# Side-chain changes in a minibinder against the SVEP1 HYR domain

## The target and its site

The target was the HYR domain of mouse Sushi, von Willebrand factor type A, EGF and pentraxin domain-containing protein 1 (SVEP1).

Target sequence: VEPPVIDWCRSPPPIQVVEKEHPASWDEPQFSDNSGAELVITSSHTQGDMFPHGETVVWYTATDPSGNNRTCDIHIVIKG

Starting binder, a helical design of 92 residues: MSAEEMLDRLMPLINPLLLIKVLAKQGADPDELEKARKKVKKEAKEARKEAKNIEPESKVERRILENQLKKLEKELKKAKKAIKEAKRRASS

Predicted starting complex, target first:
């Protein structure tokens, strides 16, 4: 009945560049379920995607078989 | 140094490698890209040496650190391949 637990959710440091867009990578969020149930992970972006200047939120959602979920937000900051 | 501090150091090394791959496909000068890649390779070697002395506080932290070290090595190889392909295109 309890929703998934976030074990690791950490945004990377800002990327300081002159380019209008820059690829980014981050530590993949880690989730677990106290019951041991298998979790389905969905996300808004893929590792290595191009990001514009400014802040973009990459969300990851873990969903258990009961439909409970937990979301981790990764903040990608590209600044120049 | 903590595992989190090492992760903060590794990400700035990985990001330039991602950019090198993009620029190589866009026609940037392969010699300049190789120069940039070698600088990252040198810094990566130093970071890997320091990482050997880190004792992560948890299994999750250890896994993340190991994954990022492997990703750094993989990205160095991918950037090298992209530059090699760019050199081949320039010589055609």
């Amino acid at each position: 009945v309890e929703p998934p637990v976030i074990d690791w959710c950490r945004s990377p440091p800002p990327i300081q560049v002159v380019e209008k867009e820059h690829p980014a990578s981050w530590d993949e969020p880690q989730f677990s379920d106290n019951s041991g149930a298998e979790l389905v992970i969905t996300s808004s972006h893929t590792q290595g995607d191009m990001f514009p200047h400014g802040e973009t939120v990459v969300w990851y959602t873990a969903t258990d078989p009961s439909g409970n979920n937990r979301t981790c937000d990764i903040h990608i900051v590209i600044k120049g | 140094m903590s595992a989190e501090e090492m992760l903060d150091r590794l990400m700035p090394l990985i990001n330039p490698l991602l950019l090198i791959k993009v620029l190589a496909k866009q026609g940037a000068d392969p010699d300049e890209l190789e120069k940039a890649r070698k600088k990252v390779k040198k810094e990566a070697k130093e970071a890997r040496k320091e990482a050997k002395n880190i004792e992560p506080e948890s299994k999750v932290e250890r896994r993340i650190l190991e994954n990022q070290l492997k990703k750094l090595e993989k990205e160095l190889k991918k950037a090298k391949k992209a530059i090699k392909e760019a050199k081949r295109r320039a010589s055609s």

The site on the target comprised strand residues Asp7, Trp8, Ile15, His22, Pro23, Ala24, Gln30 and Met50, and loop residues Arg10, Pro12, Pro13, Ser25, Trp26, Asp27 and Glu28. Nothing here was measured; every structure and outcome is a prediction.

The starting binder could not be placed on the target with confidence. Each variant was made from the incumbent, the best design so far, and replaced it only by ranking better. All changes refer to binder positions.

## Binder helix 3

I64W+Q68H ranked worse than the starting design. Both changes put rings on helix 3, but neither design had a reliable pose, so no contacts explained the loss.

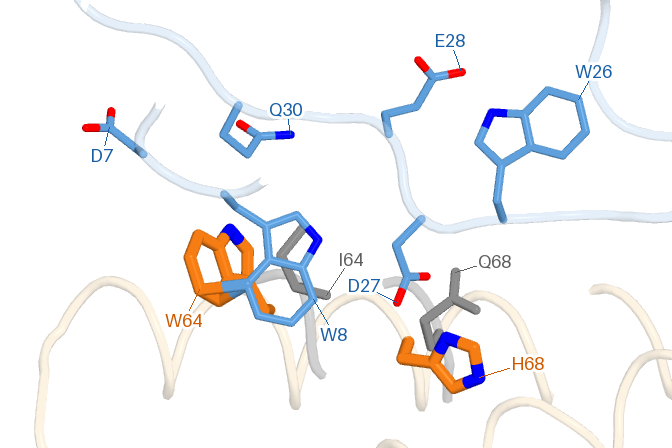
I64W+Q68H, with old side chains in gray, new ones in orange and target residues, including Trp8, Asp27 and Gln30, in blue. The close-ups each come from a single predicted structure, whose polar contacts are dashed; the text goes by what most predictions agree on, which may be fewer bonds.

I64F on its own decreased predicted affinity. The position stayed hydrophobic, so the size or rigidity of the ring may have been unfavorable, although the placement was too uncertain to confirm this.

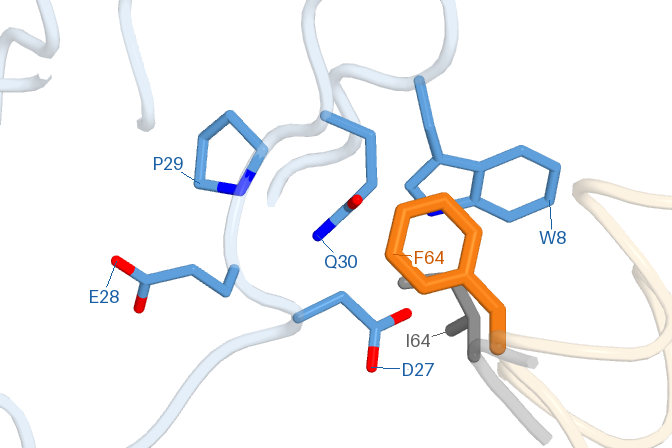
I64F with target Trp8, Asp27 and Gln30.

K71N ranked about level with the incumbent and was not kept. The short, neutral asparagine only grazed target Ser25, and the original lysine had no dependable contacts for comparison.

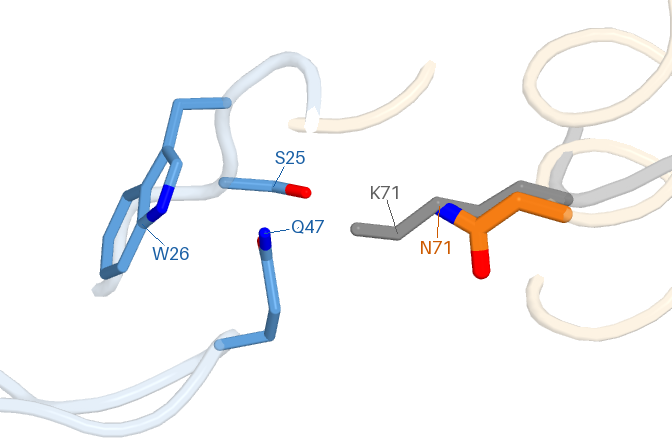
K71N with target Ser25, Trp26 and Gln47.

## Helix 1 and the early turns of helix 3

L7W+I64V lowered the ranking. It enlarged a hydrophobic side chain on helix 1 and shortened one on helix 3. The binding mode remained unresolved, and the two effects could not be separated.

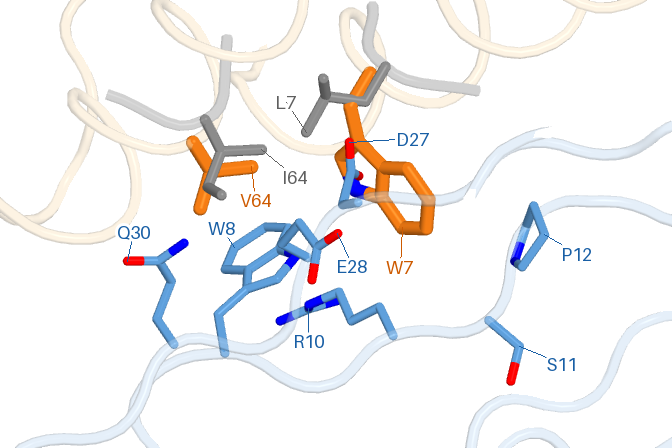
L7W+I64V with target Trp8, Arg10, Pro12 and Asp27.

With D8W+M11F, predicted affinity decreased. Aromatic rings replaced an acid and a flexible methionine about one turn apart on helix 1, yet the added nonpolar surface did not settle the binder on the target.

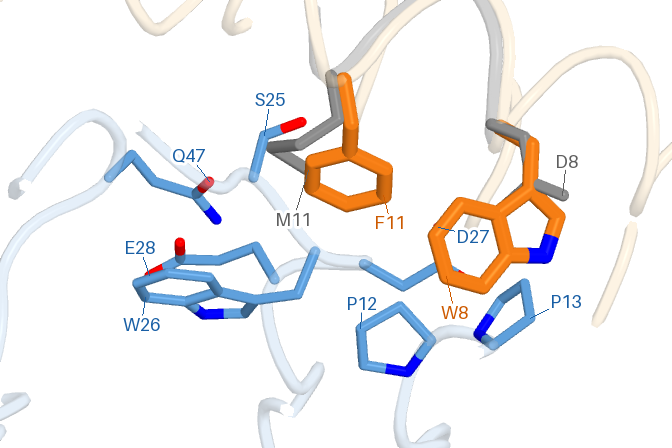
D8W+M11F with target Pro12, Pro13 and Trp26, the old binder superimposed on the new pose.

E4Y+L19F ranked below the incumbent. The pair removed a negative charge and added rings at widely separated points of helix 1, without yielding an interface that could be interpreted.

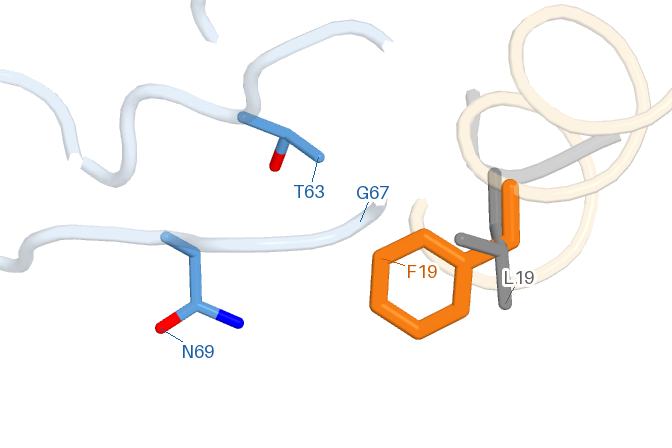
L19F with target Thr63, Gly67 and Asn69, the old binder overlaid on the new pose.

E61V decreased predicted affinity. Valine lacks the charge of glutamate and generally suits helices less well, but no trustworthy contacts were available to identify the cause.

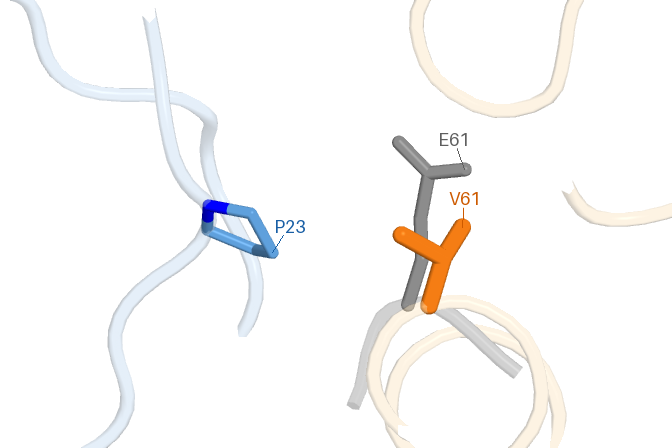
E61V with target Pro23, the old binder aligned to the new pose.

The variant L19S+V60Y ranked worse. It put a small hydroxyl side chain on helix 1 and a large aromatic one on helix 3. Its orientation on the target stayed in doubt.

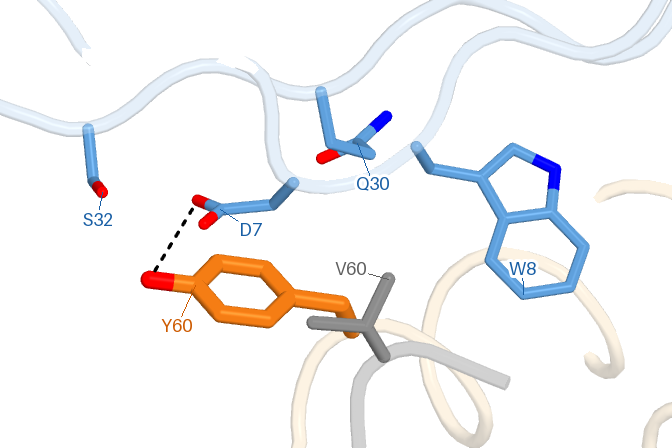
V60Y with target Asp7, Trp8 and Gln30.

D8E+N15T lowered predicted affinity. The acid grew by one methylene group, and an amide gave way to a branched alcohol. No firm pose showed which of these modest changes mattered.

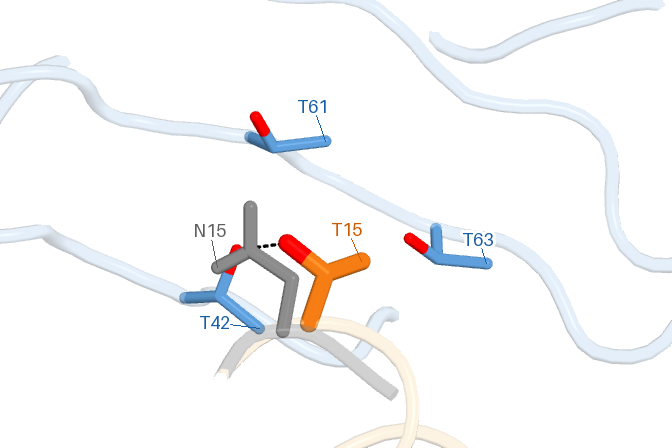
N15T with target Thr42, Thr61 and Thr63, the old binder superimposed on the new pose.

L19F+I64F fell behind the incumbent. Two aliphatic side chains became aromatic, and the placement remained uncertain. The result agreed with that of I64F alone but left the contribution of binder Phe19 unknown.

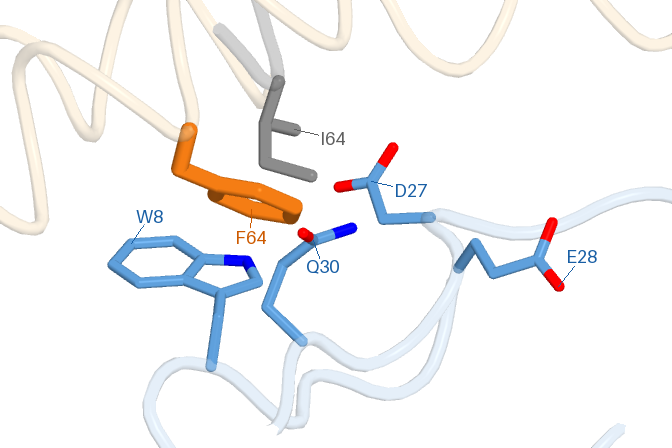
I64F with target Trp8, Asp27, Glu28 and Gln30.

For D8E+L18E, predicted affinity decreased. Replacing leucine with glutamate removed nonpolar surface and added negative charge against an already acidic target. This was a possible cost, but the change was not isolated and no reliable contacts supported the idea.

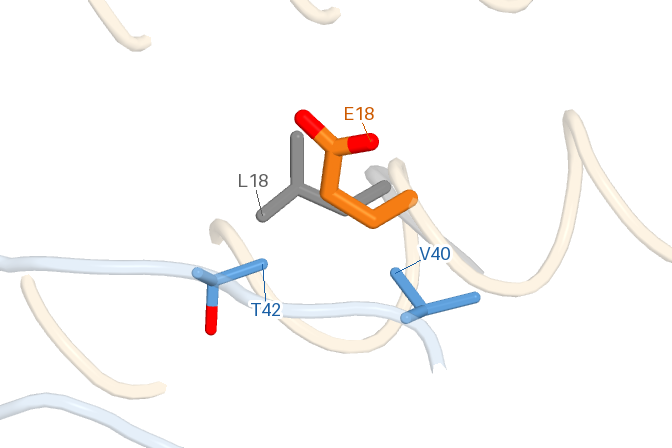
L18E with target Val40 and Thr42, the old binder overlaid on the new pose.

E61F ranked worse. Both a small and a large hydrophobic replacement had now lost to glutamate, suggesting that its charge or polarity was useful, though neither variant had a well-defined pose.

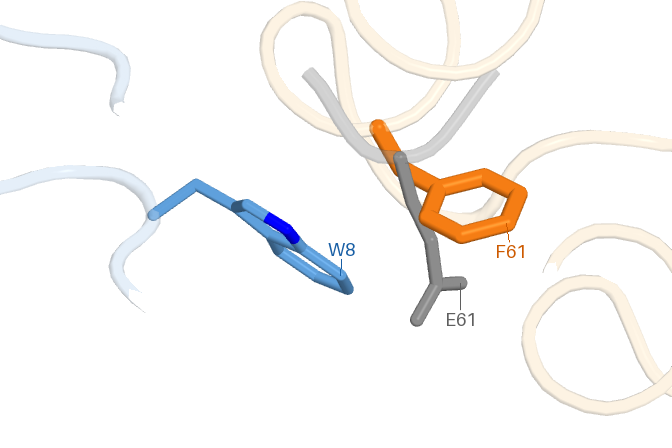
E61F with target Trp8.

E4V+D8Y brought a decrease in predicted affinity. It removed two acids from successive turns of helix 1. With the interface still undefined, the loss could not be traced to a particular interaction.

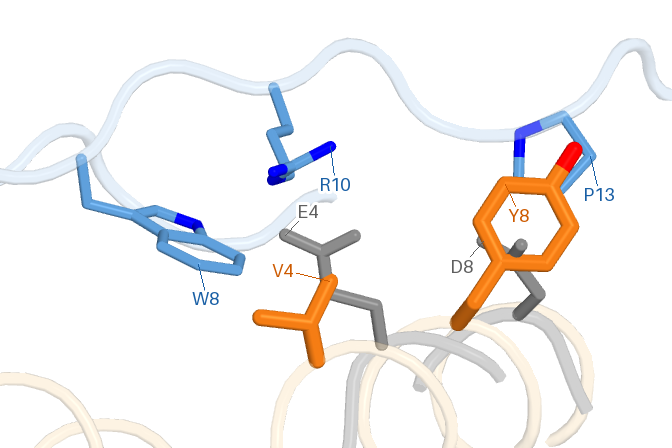
E4V+D8Y with target Trp8, Arg10 and Pro13.

## The central stretches of helices 1 and 3

Q68Y left the ranking essentially unchanged, and the starting design remained the incumbent. Tyrosine, like glutamine, can form hydrogen bonds, but no partner could be assigned to either with confidence.

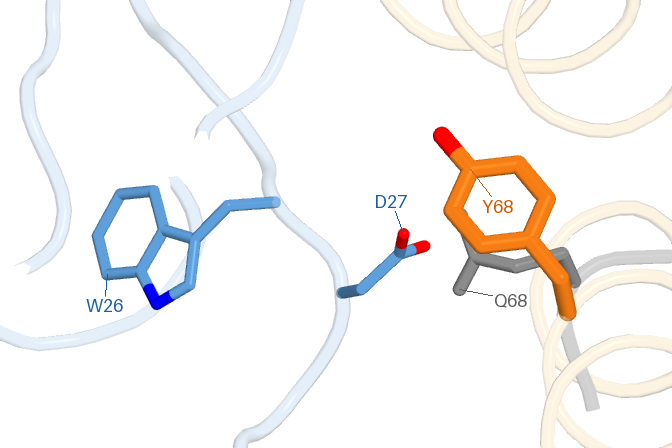
Q68Y with target Trp26 and Asp27.

L18W+K71T ranked worse. A bulky indole replaced leucine on helix 1, while helix 3 lost a positive charge. The modelled complex was too uncertain to account for the result.

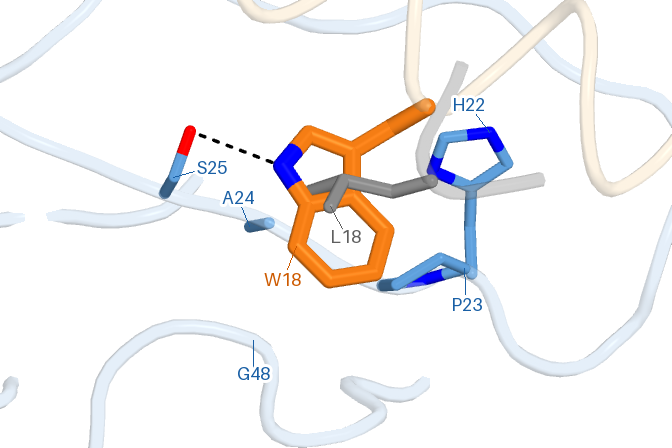
L18W with target His22, Pro23, Ala24 and Ser25.

N15S decreased predicted affinity. Serine kept the position polar but shortened its reach. Together with the earlier pair containing N15T, this hinted at a preference for asparagine, without contacts to explain it.

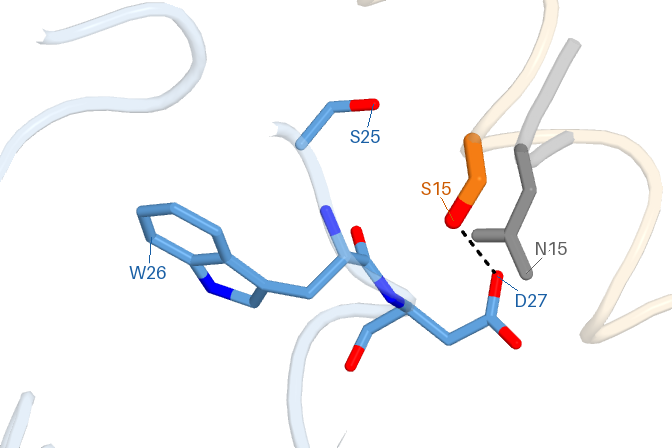
N15S with target Ser25, Trp26 and Asp27, the old binder aligned to the new pose.

L19S+I64M ranked better and became the incumbent. Where the starting design had lacked a defined interface, binder Ser19 now formed a hydrogen bond with target His22, and binder Met64 lay against target Trp8, Asp27 and Gln30.

Methionine is unbranched and flexible, and it may have fitted this mixed aromatic and polar surface better than branched isoleucine and valine or rigid phenylalanine and tryptophan. L19S had earlier appeared in a losing pair with V60Y. However, neither L19S nor I64M was tried alone, so the gain belonged to the combination.

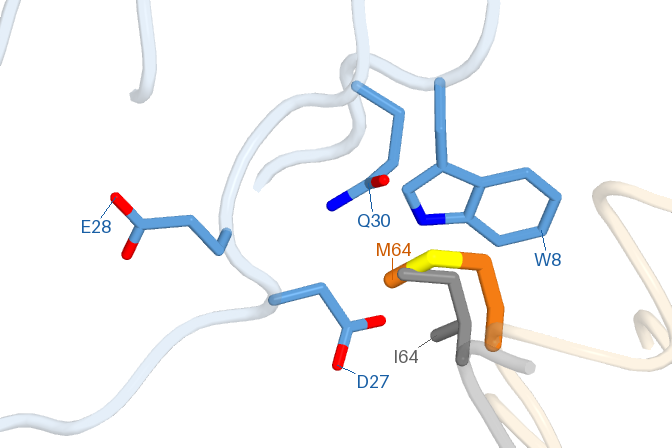
I64M with target Trp8, Asp27 and Gln30.

M11H+S19L produced a large increase in predicted affinity and was carried forward, along with Met64. Binder Met11 had rested against target Pro12, Pro13, Trp26 and Asp27. Histidine retained the packing with the prolines and tryptophan and formed a hydrogen bond to Asp27. Its flat, polar ring plausibly suited a patch where proline rings lay beside hydrogen-bonding groups. At binder position 19, the restored leucine exchanged the hydrogen bond of serine for packing against target His22 and Pro23.

Contacts also shifted elsewhere. Binder Asp8 met target Pro13, and binder Glu61 met target Trp8. Meanwhile, binder Val22 lost contact with target Pro23, and binder Lys71 lost its hydrogen bond to the backbone of target Trp26. The improvement could not be divided between the two changes, but it showed that a defined pose did not require serine at position 19.

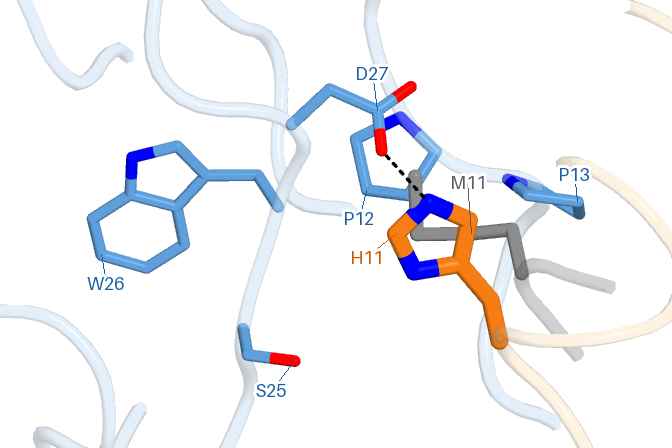
M11H with target Pro12, Pro13, Trp26 and Asp27.

Q68K increased predicted affinity and gave a new incumbent. Binder Gln68 had both touched target Asp27 and hydrogen-bonded to it, whereas lysine formed a salt bridge with that residue. Binder His11 gave up its own bond to Asp27 and its contact with target Trp26, bonding instead to the backbone of target Ser25. Binder Lys71 lost a hydrogen bond to Ser25.

Because this was a single change, the gain could be assigned to lysine, and charge pairing probably outweighed the lost contacts. That reading fitted the lack of benefit from neutral tyrosine and from the pair containing the mostly uncharged histidine, although both were tried on the starting design.

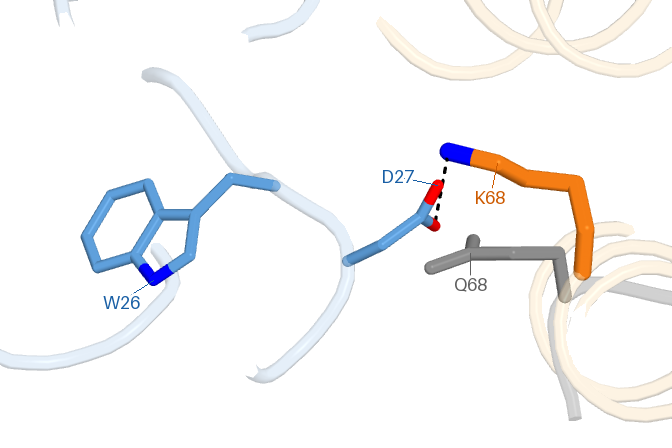
Q68K with target Trp26 and Asp27.

## The interface as a whole

The best design overall was M11H+I64M+Q68K, which ranked far better than the start and had a confidently predicted interface.

Final sequence: MSAEEMLDRLHPLINPLLLIKVLAKQGADPDELEKARKKVKKEAKEARKEAKNIEPESKVERRMLENKLKKLEKELKKAKKAIKEAKRRASS

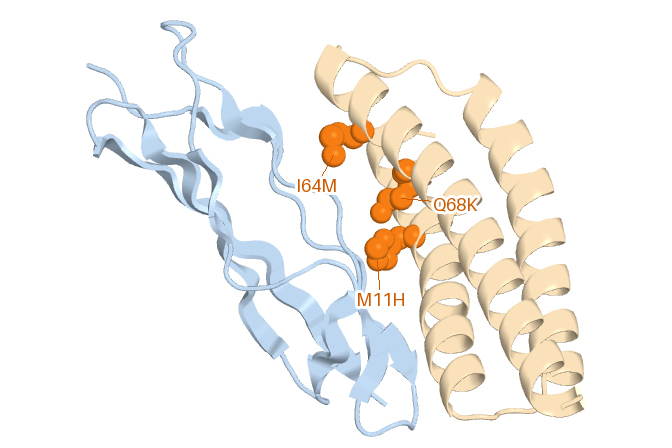
The whole final complex, with the target in pale blue, the binder in pale orange and side chains that differ from the start as orange spheres.

Unchanged residues supplied much of this interface. On binder helix 1, Glu4 and Asp8 formed salt bridges with target Arg10, while Leu7 contacted target Trp8 and Asn15 contacted target Ile15. Binder Leu18 covered target Pro23, Ala24 and Ser25, and binder Val22 was again in contact with Pro23. On binder helix 3, Val60 lay against target Asp7 and Trp8, Glu61 also touched Trp8, and Arg63 hydrogen-bonded to target Gln30. In hindsight, several losing pairs had altered these residues, as when E4V+D8Y removed both eventual partners of Arg10, although their uncertain poses left any causal link an inference.

The predictions favored a binder presenting two helices with side chains matched to each patch. On helix 3, this meant a flexible methionine at position 64 beside target Trp8 and a positive lysine at 68 opposite target Asp27. On helix 1, it meant histidine at 11 against target Pro12 and Pro13, acids at 4 and 8 facing target Arg10, and aliphatic side chains at 18, 19 and 22 around target Pro23. Of the three retained changes, only Q68K was tested alone.

On the starting design, the predictions disfavored phenylalanine at binder position 64, hydrophobic replacements for Glu61 and serine in place of Asn15. No variant that introduced phenylalanine, tyrosine or tryptophan ranked better, so they also argued against adding aromatic bulk in place of adaptable packing and complementary charge.